User: The target is a Nudix hydrolase domain-containing protein.

Target sequence: MRWRTGRQKPTAGRRPRQAARTVVLSPEGEVFLFRSDNSEIGVHWSAPGGGLEPGESPIEGALRELHEETGWTDLRPGPLLCTWEHDFTWHGTPVRQHEHIFLTHGPRREPGDVAAVHRVDGILGWRWWTSAELAAPDVAPLWPPNLADLLAAVRAAAPDPIEPVQLGYVPNRAPSEGA

Starting minibinder: MDFSEPTYENYKRLAKFLSEIMEELEEKFIKGEFDEELFKKYKDYVELLAEHYEELVDKISDEKLDEAFFALDDAIWDGYDFYRANRKRKIRNQ

All structures and binding outcomes here are predictions, with no experimental measurements behind them.

As a first step, is the binder variant D66N+W77V an improvement over the starting design?

Expert: Yes, it is a predicted improvement, and it becomes the reference, the best design so far on which further edits are made. Both positions are in the binder's third helix. D66 has no steady target contact, and N66 only grazes the target's P10 and T11. V77 packs against the target's R15, W90 and T93, just as the much larger tryptophan does.

The binder also shifts: its D73 meets target T93, its Y80 replaces its R84 against target H91, and its D81 forms a salt bridge with target R17. A smaller residue at 77 may let the helix settle differently, but neither edit can be credited alone.

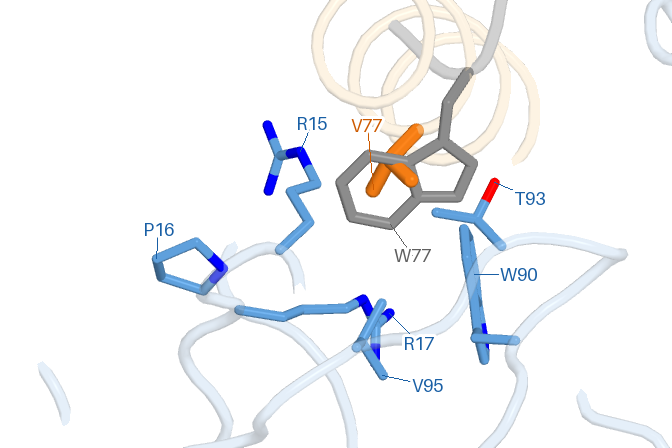
W77V is shown near target R15, P16, R17, W90, T93 and V95, with the old side chain gray, the new one orange and target residues blue. In every panel, a dashed line is a polar contact in that particular model; a bond that most other predictions lack is treated as absent in the text.

User: Assess whether F69K damages binding to the target.

Expert: It doesn't; predicted binding improves greatly, and F69K joins the reference. In the third helix, F69 lies against the target's R7, K9 and P10. With lysine there, the binder repositions and K69 only brushes target P94. That faint contact doesn't explain so large a gain, though removing the ring may allow a better overall fit.

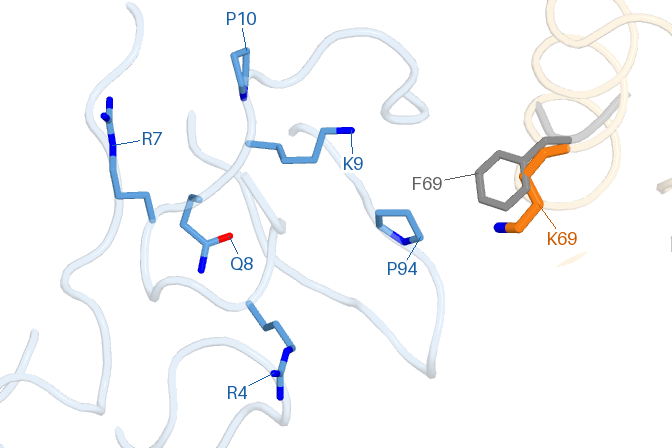
F69K is shown with target R4, R7, Q8, K9, P10 and P94.

User: Is R84K+R92E worth synthesizing if my goal is tighter binding?

Expert: No, it is predicted to bind far worse, so the reference stays. On the third helix, R84 rests on the target's W90 and V120 and pairs with its D121, while R92 forms salt bridges with the target's E53 and E68. The variant cannot be placed reliably on the target, leaving no new contacts to compare. Putting a negative charge beside two glutamates is a plausible cause, but this step doesn't separate the edits.

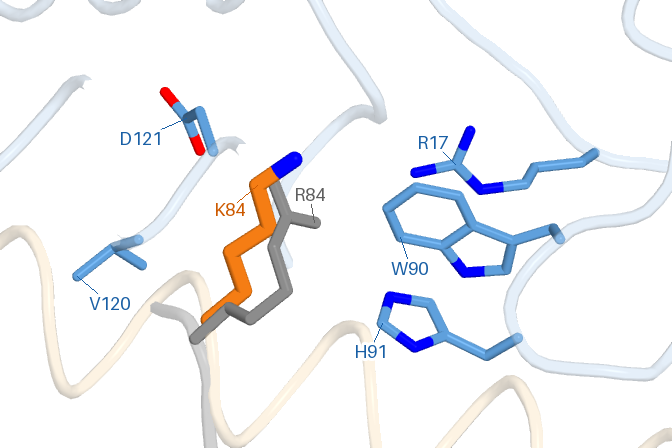
R84K is shown with target R17, W90, H91, V120 and D121.

User: Any binding benefit from A85R?

Expert: None. It is a large predicted liability and is dropped. Both alanine and arginine at this third-helix position touch target E53, but the arginine makes no salt bridge despite the opposite charge. The binder moves, its F29 loses the target's E53 and P54, and its I30 loses P54 too. The likely reading is that this spot has too little room for a long side chain.

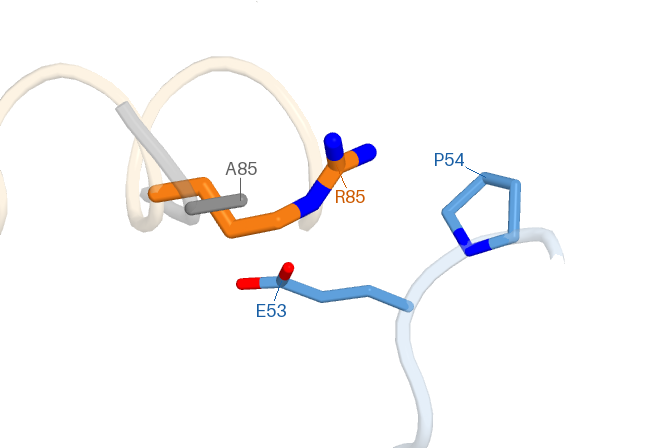
A85R is shown with target E53 and P54.

User: Will the target be bound less tightly after A85R+R92S?

Expert: Yes, far less tightly in the prediction, and neither edit is kept. In the reference, A85 sits against target E53, and R92 bridges to target E53 and E68. No trustworthy bound arrangement emerges for the variant. Serine is short and uncharged, so it could not replace those bridges, but A85R is already very harmful alone and the share due to R92S is unknown.

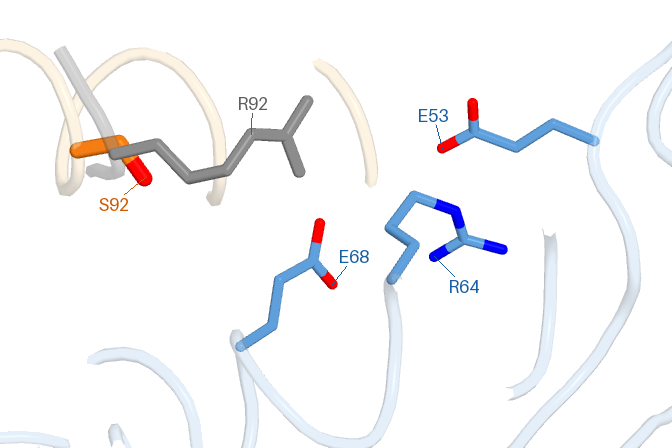
R92S is shown with target E53, R64 and E68.

User: Is F29L an improvement over the reference?

Expert: No, it is a predicted step backward, so F29 stays. From the binder's first helix, the phenylalanine covers the target's E53 and P54, whereas leucine hardly reaches P54. Binder D74 also stops packing against target R15. Aromatic rings often stack well on proline, and the smaller leucine probably cannot supply the same surface.

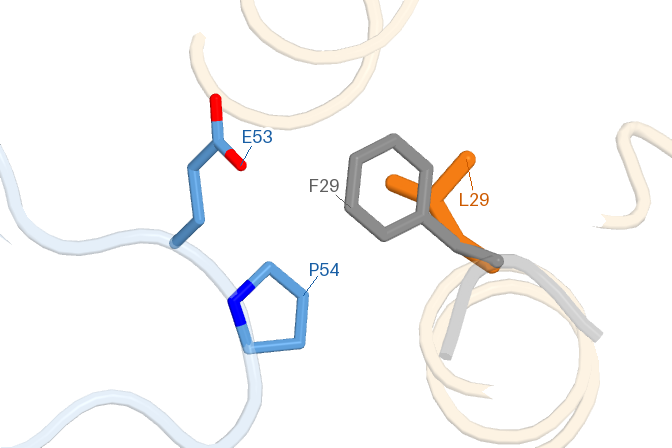
F29L is shown with target E53 and P54.

User: Assess whether K88R harms binding.

Expert: It doesn't; computed binding improves, and K88R is carried forward. K88, in the third helix, already forms salt bridges with the target's E65, E68 and D121. Arginine keeps these, adds target E69 and packs against target V117 in place of V120, while remaining near the like-charged target R64. Its broad guanidinium group probably suits this acidic cluster because it can engage several carboxylates at once. The binder shifts as well, bringing its F39 onto target M1 and its K43 onto target M1 and W3.

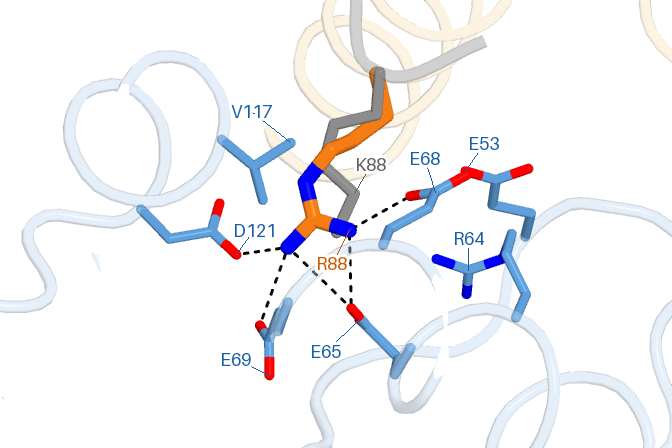
K88R is shown with target E53, R64, E65, E68, E69, V117 and D121.

User: Is E26M worth making for tighter binding?

Expert: Probably not; predicted binding looks unchanged, and the reference keeps E26. Glutamate and methionine at this first-helix position both lie against target P54, which suggests the contact doesn't depend on charge. The binder loses some packing with the target's M1 and W3, at no evident cost.

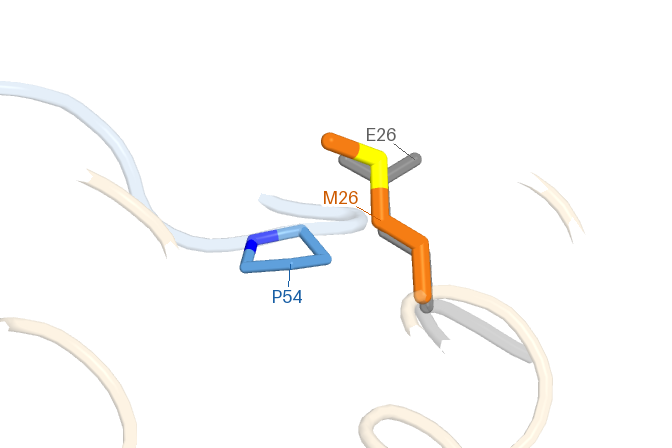
E26M is shown with target P54.

User: Does D74Q bring any binding benefit?

Expert: No benefit and no harm are predicted, so it is not adopted. D74, in the third helix, both packs against target R15 and forms a salt bridge with it. Glutamine retains only the packing. Binder D78 also pairs with R15 in the reference, which may make the charge at 74 dispensable.

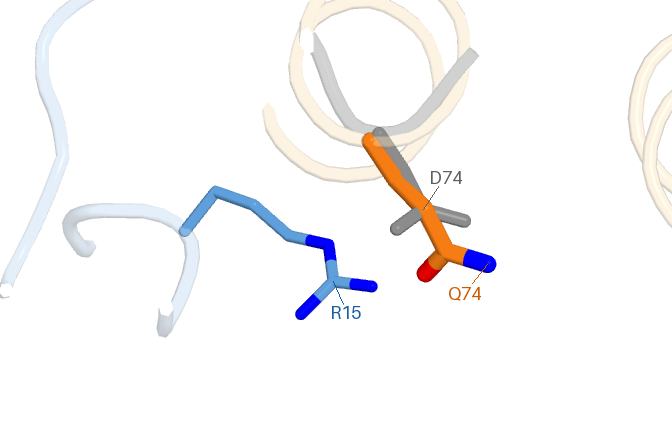
D74Q is shown with target R15.

User: Will the target be held less tightly after V77I+Y80L?

Expert: No, about equally tightly by prediction, and the reference is unchanged. Both edits lie in the third helix. I77 keeps valine's contacts with the target's R15, W90 and T93 and adds V95. Y80 hydrogen-bonds to the backbone of target M1 and R2 and touches M1, W3 and H91, while L80 touches the target's W90 and H91. Gains and losses may cancel, or both may be minor.

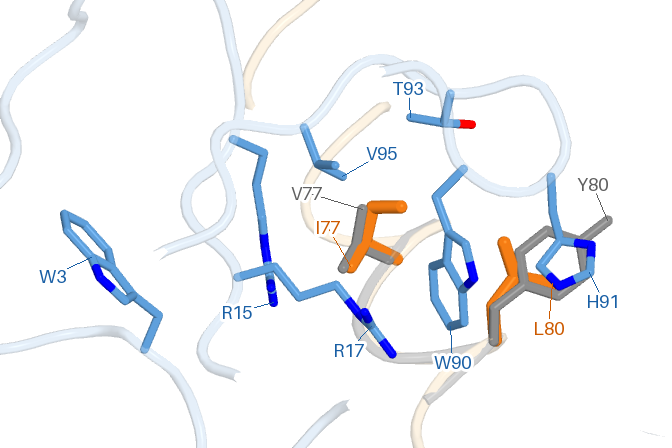
V77I+Y80L is shown with target W3, R15, R17, W90, H91, T93 and V95.

User: Does K69Y+V77I improve on the reference?

Expert: No, it is a large step backward in predicted binding and is set aside. In the current reference, K69 hydrogen-bonds to target Q8. Tyrosine instead hydrogen-bonds to target K9 and lies against K9 and P10, while binder Y53 loses contacts with the target's G6 and R7. I77 again adds target V95. Since I77 is tolerated in the previous step and phenylalanine at 69 also fares poorly, the ring is the likelier culprit, though K69Y is not tested alone.

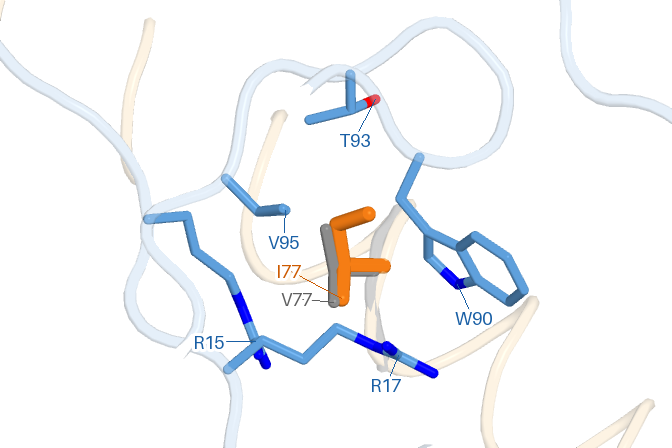
V77I is shown with target R15, R17, W90, T93 and V95.

User: Assess whether A50Y damages binding.

Expert: It doesn't; modelled binding is stable, but with no gain A50 stays. This second-helix alanine just skims target R4, and tyrosine finds no lasting partner, so the extra bulk seems to add no useful surface. The salt bridge from binder D62 to target K9 disappears. So do the Y53 contacts lost in the previous step, suggesting their loss alone doesn't explain that decline.

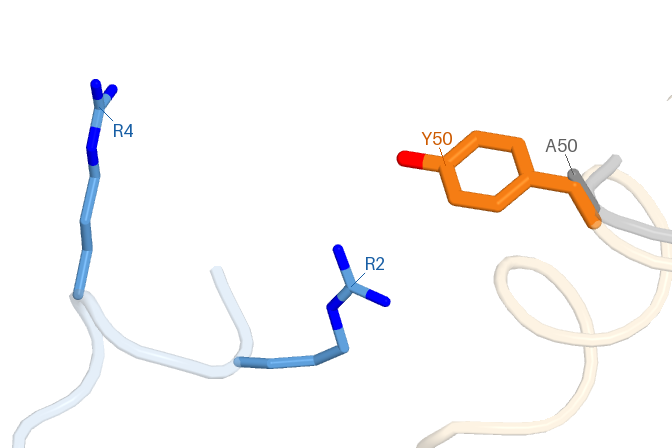
A50Y is shown with target R2 and R4.

User: If I want tighter binding, is R92H worth synthesizing?

Expert: No, it is expected to bind far worse, and R92 is retained. Near the end of the third helix, the arginine forms salt bridges with the target's E53 and E68. Histidine, shorter and mostly neutral, makes no consistent contact. The binder shifts and picks up other contacts, including a bridge from its D78 to target R4, but they do not compensate. This single edit suggests that reach and positive charge matter at 92.

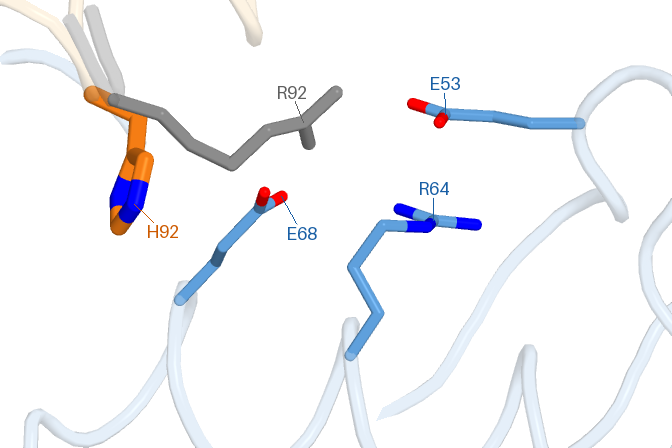
R92H is shown with target E53, R64 and E68.

User: Any gain in binding from I76F?

Expert: Neither gain nor harm is predicted, so I76 remains. From the third helix, isoleucine packs against the target's W3 and T5, whereas phenylalanine makes only glancing contact with target T93. The repositioned binder gives up contacts with target M1 and W3, but its Y80 and D81 gain hydrogen bonds to target H91 and W90, respectively. This may be an even trade.

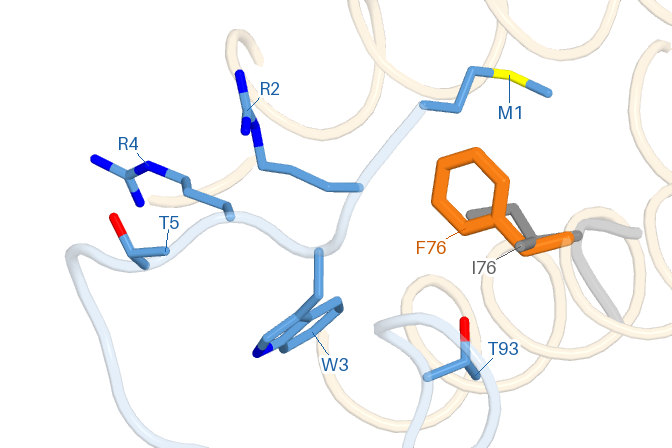
I76F is shown with target M1, R2, W3, R4, T5 and T93.

User: Will K43I loosen binding to the target?

Expert: No, computed binding is about as tight, and the reference stands. K43, in the second helix, lies against the target's M1 and W3 and has a backbone hydrogen bond to W3. Isoleucine holds none of these contacts, and binder F39, V46 and E47 also let go of those residues. The target's N-terminal tip therefore seems to contribute little.

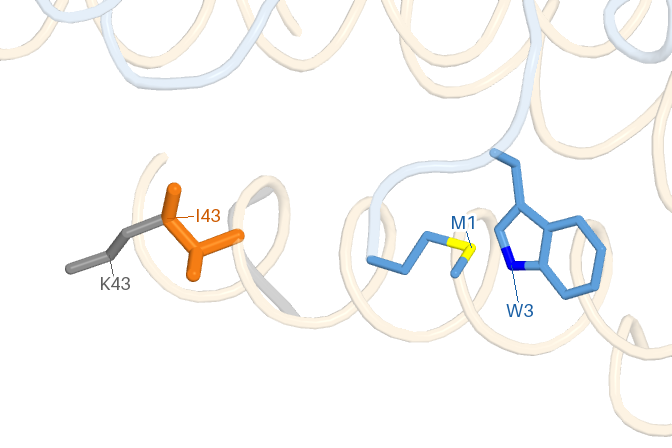
K43I is shown with target M1 and W3.

User: Is R84T an improvement over the reference?

Expert: No, it is predicted to be on par and is not carried forward. In this reference, R84 forms salt bridges with the target's E65 and D121, hydrogen-bonds to its G51 backbone and rests on its W90. Threonine merely grazes target V120 as the binder shifts. The lost contacts would suggest a penalty, but R84 also sits near the target's R17 and R64, so relief from repulsion may offset them.

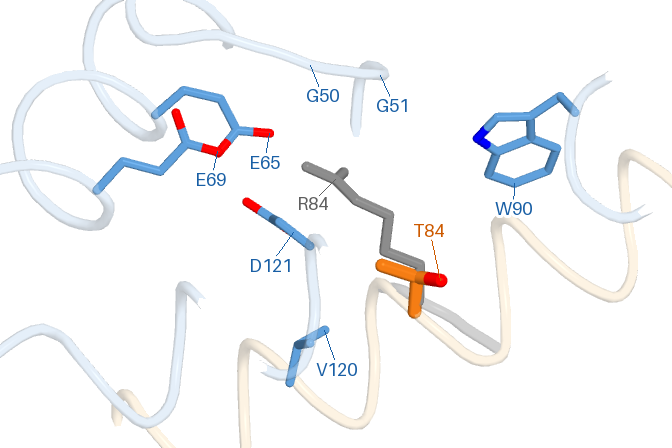
R84T is shown with target G50, G51, E65, E69, W90, V120 and D121.

User: Assess whether K43L weakens binding.

Expert: It doesn't; predicted binding holds steady, and K43 stays. Like isoleucine, leucine loses the lysine's contacts with the target's M1 and W3, this time with a shift in the binder's position. The agreement between these two edits strengthens the inference that those contacts are optional.

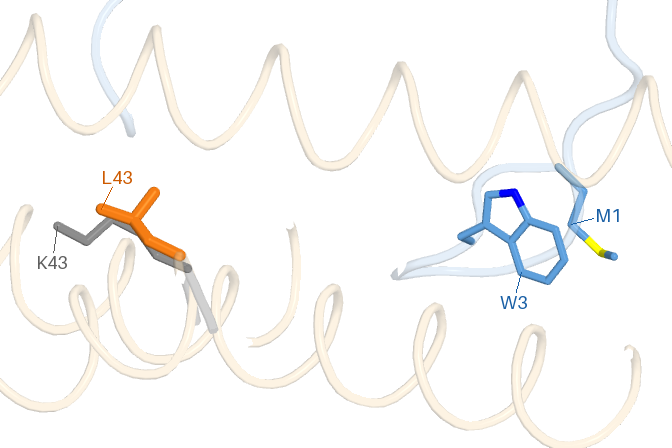
K43L is shown with target M1 and W3.

User: Is D74Y worth synthesizing for tighter binding?

Expert: Probably not; modelled binding looks the same, so the reference keeps D74. Tyrosine still lies against target R15 but cannot form the aspartate's salt bridge. Binder D81 gains a hydrogen bond to target W90, while contacts with target M1 and W3 drop away. As with glutamine, packing without the charge appears to be enough.

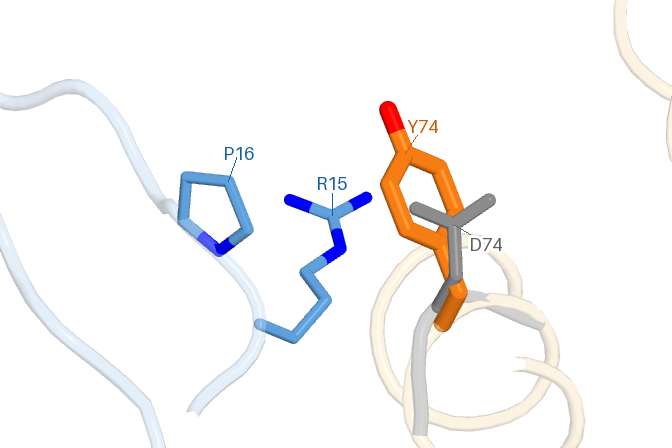
D74Y is shown with target R15 and P16.

User: Which design comes out best overall, and what does this target want from a binder?

Expert: The best is D66N+F69K+W77V+K88R, predicted to bind far better than the start, with a confidently modelled interface.

Its sequence is: MDFSEPTYENYKRLAKFLSEIMEELEEKFIKGEFDEELFKKYKDYVELLAEHYEELVDKISDEKLNEAKFALDDAIVDGYDFYRANRRRKIRNQ

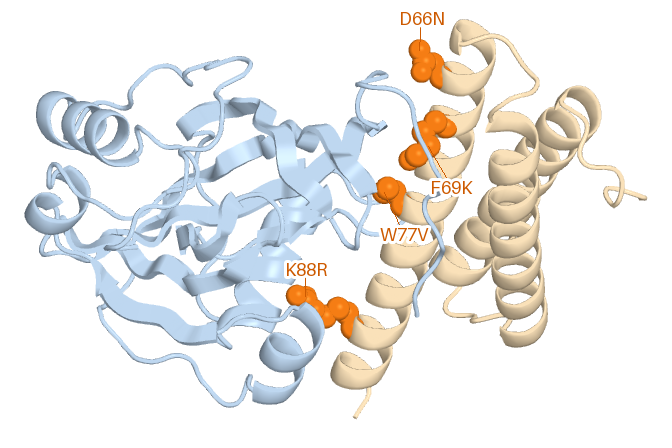
The whole final complex is shown with the target pale blue, the binder pale orange and the side chains that differ from the start as orange spheres.

The predictions favor an interface carried mainly by the binder's third helix. Arginines suit 88 and 92, facing the target's acidic E53, E65, E68, E69 and D121. Nearby, they favor a small alanine at 85 against target E53, and an aromatic ring at 29, on the first helix, over target P54. Lysine is strongly preferred to phenylalanine at 69. A branched aliphatic residue at 77 fits against the target's R15, W90 and T93, although that evidence comes only from paired edits.

The predictions argue against arginine at 85, leucine at 29, giving up the arginine at 92, and probably aromatic rings at 69. The substitutions tried at binder positions 26, 43, 50, 74 and 76, along with R84T and V77I+Y80L, leave predicted binding about level. Preserving the arginines at 88 and 92 and the close fit around target E53 and P54 appears to matter much more than holding the target's N-terminal tip.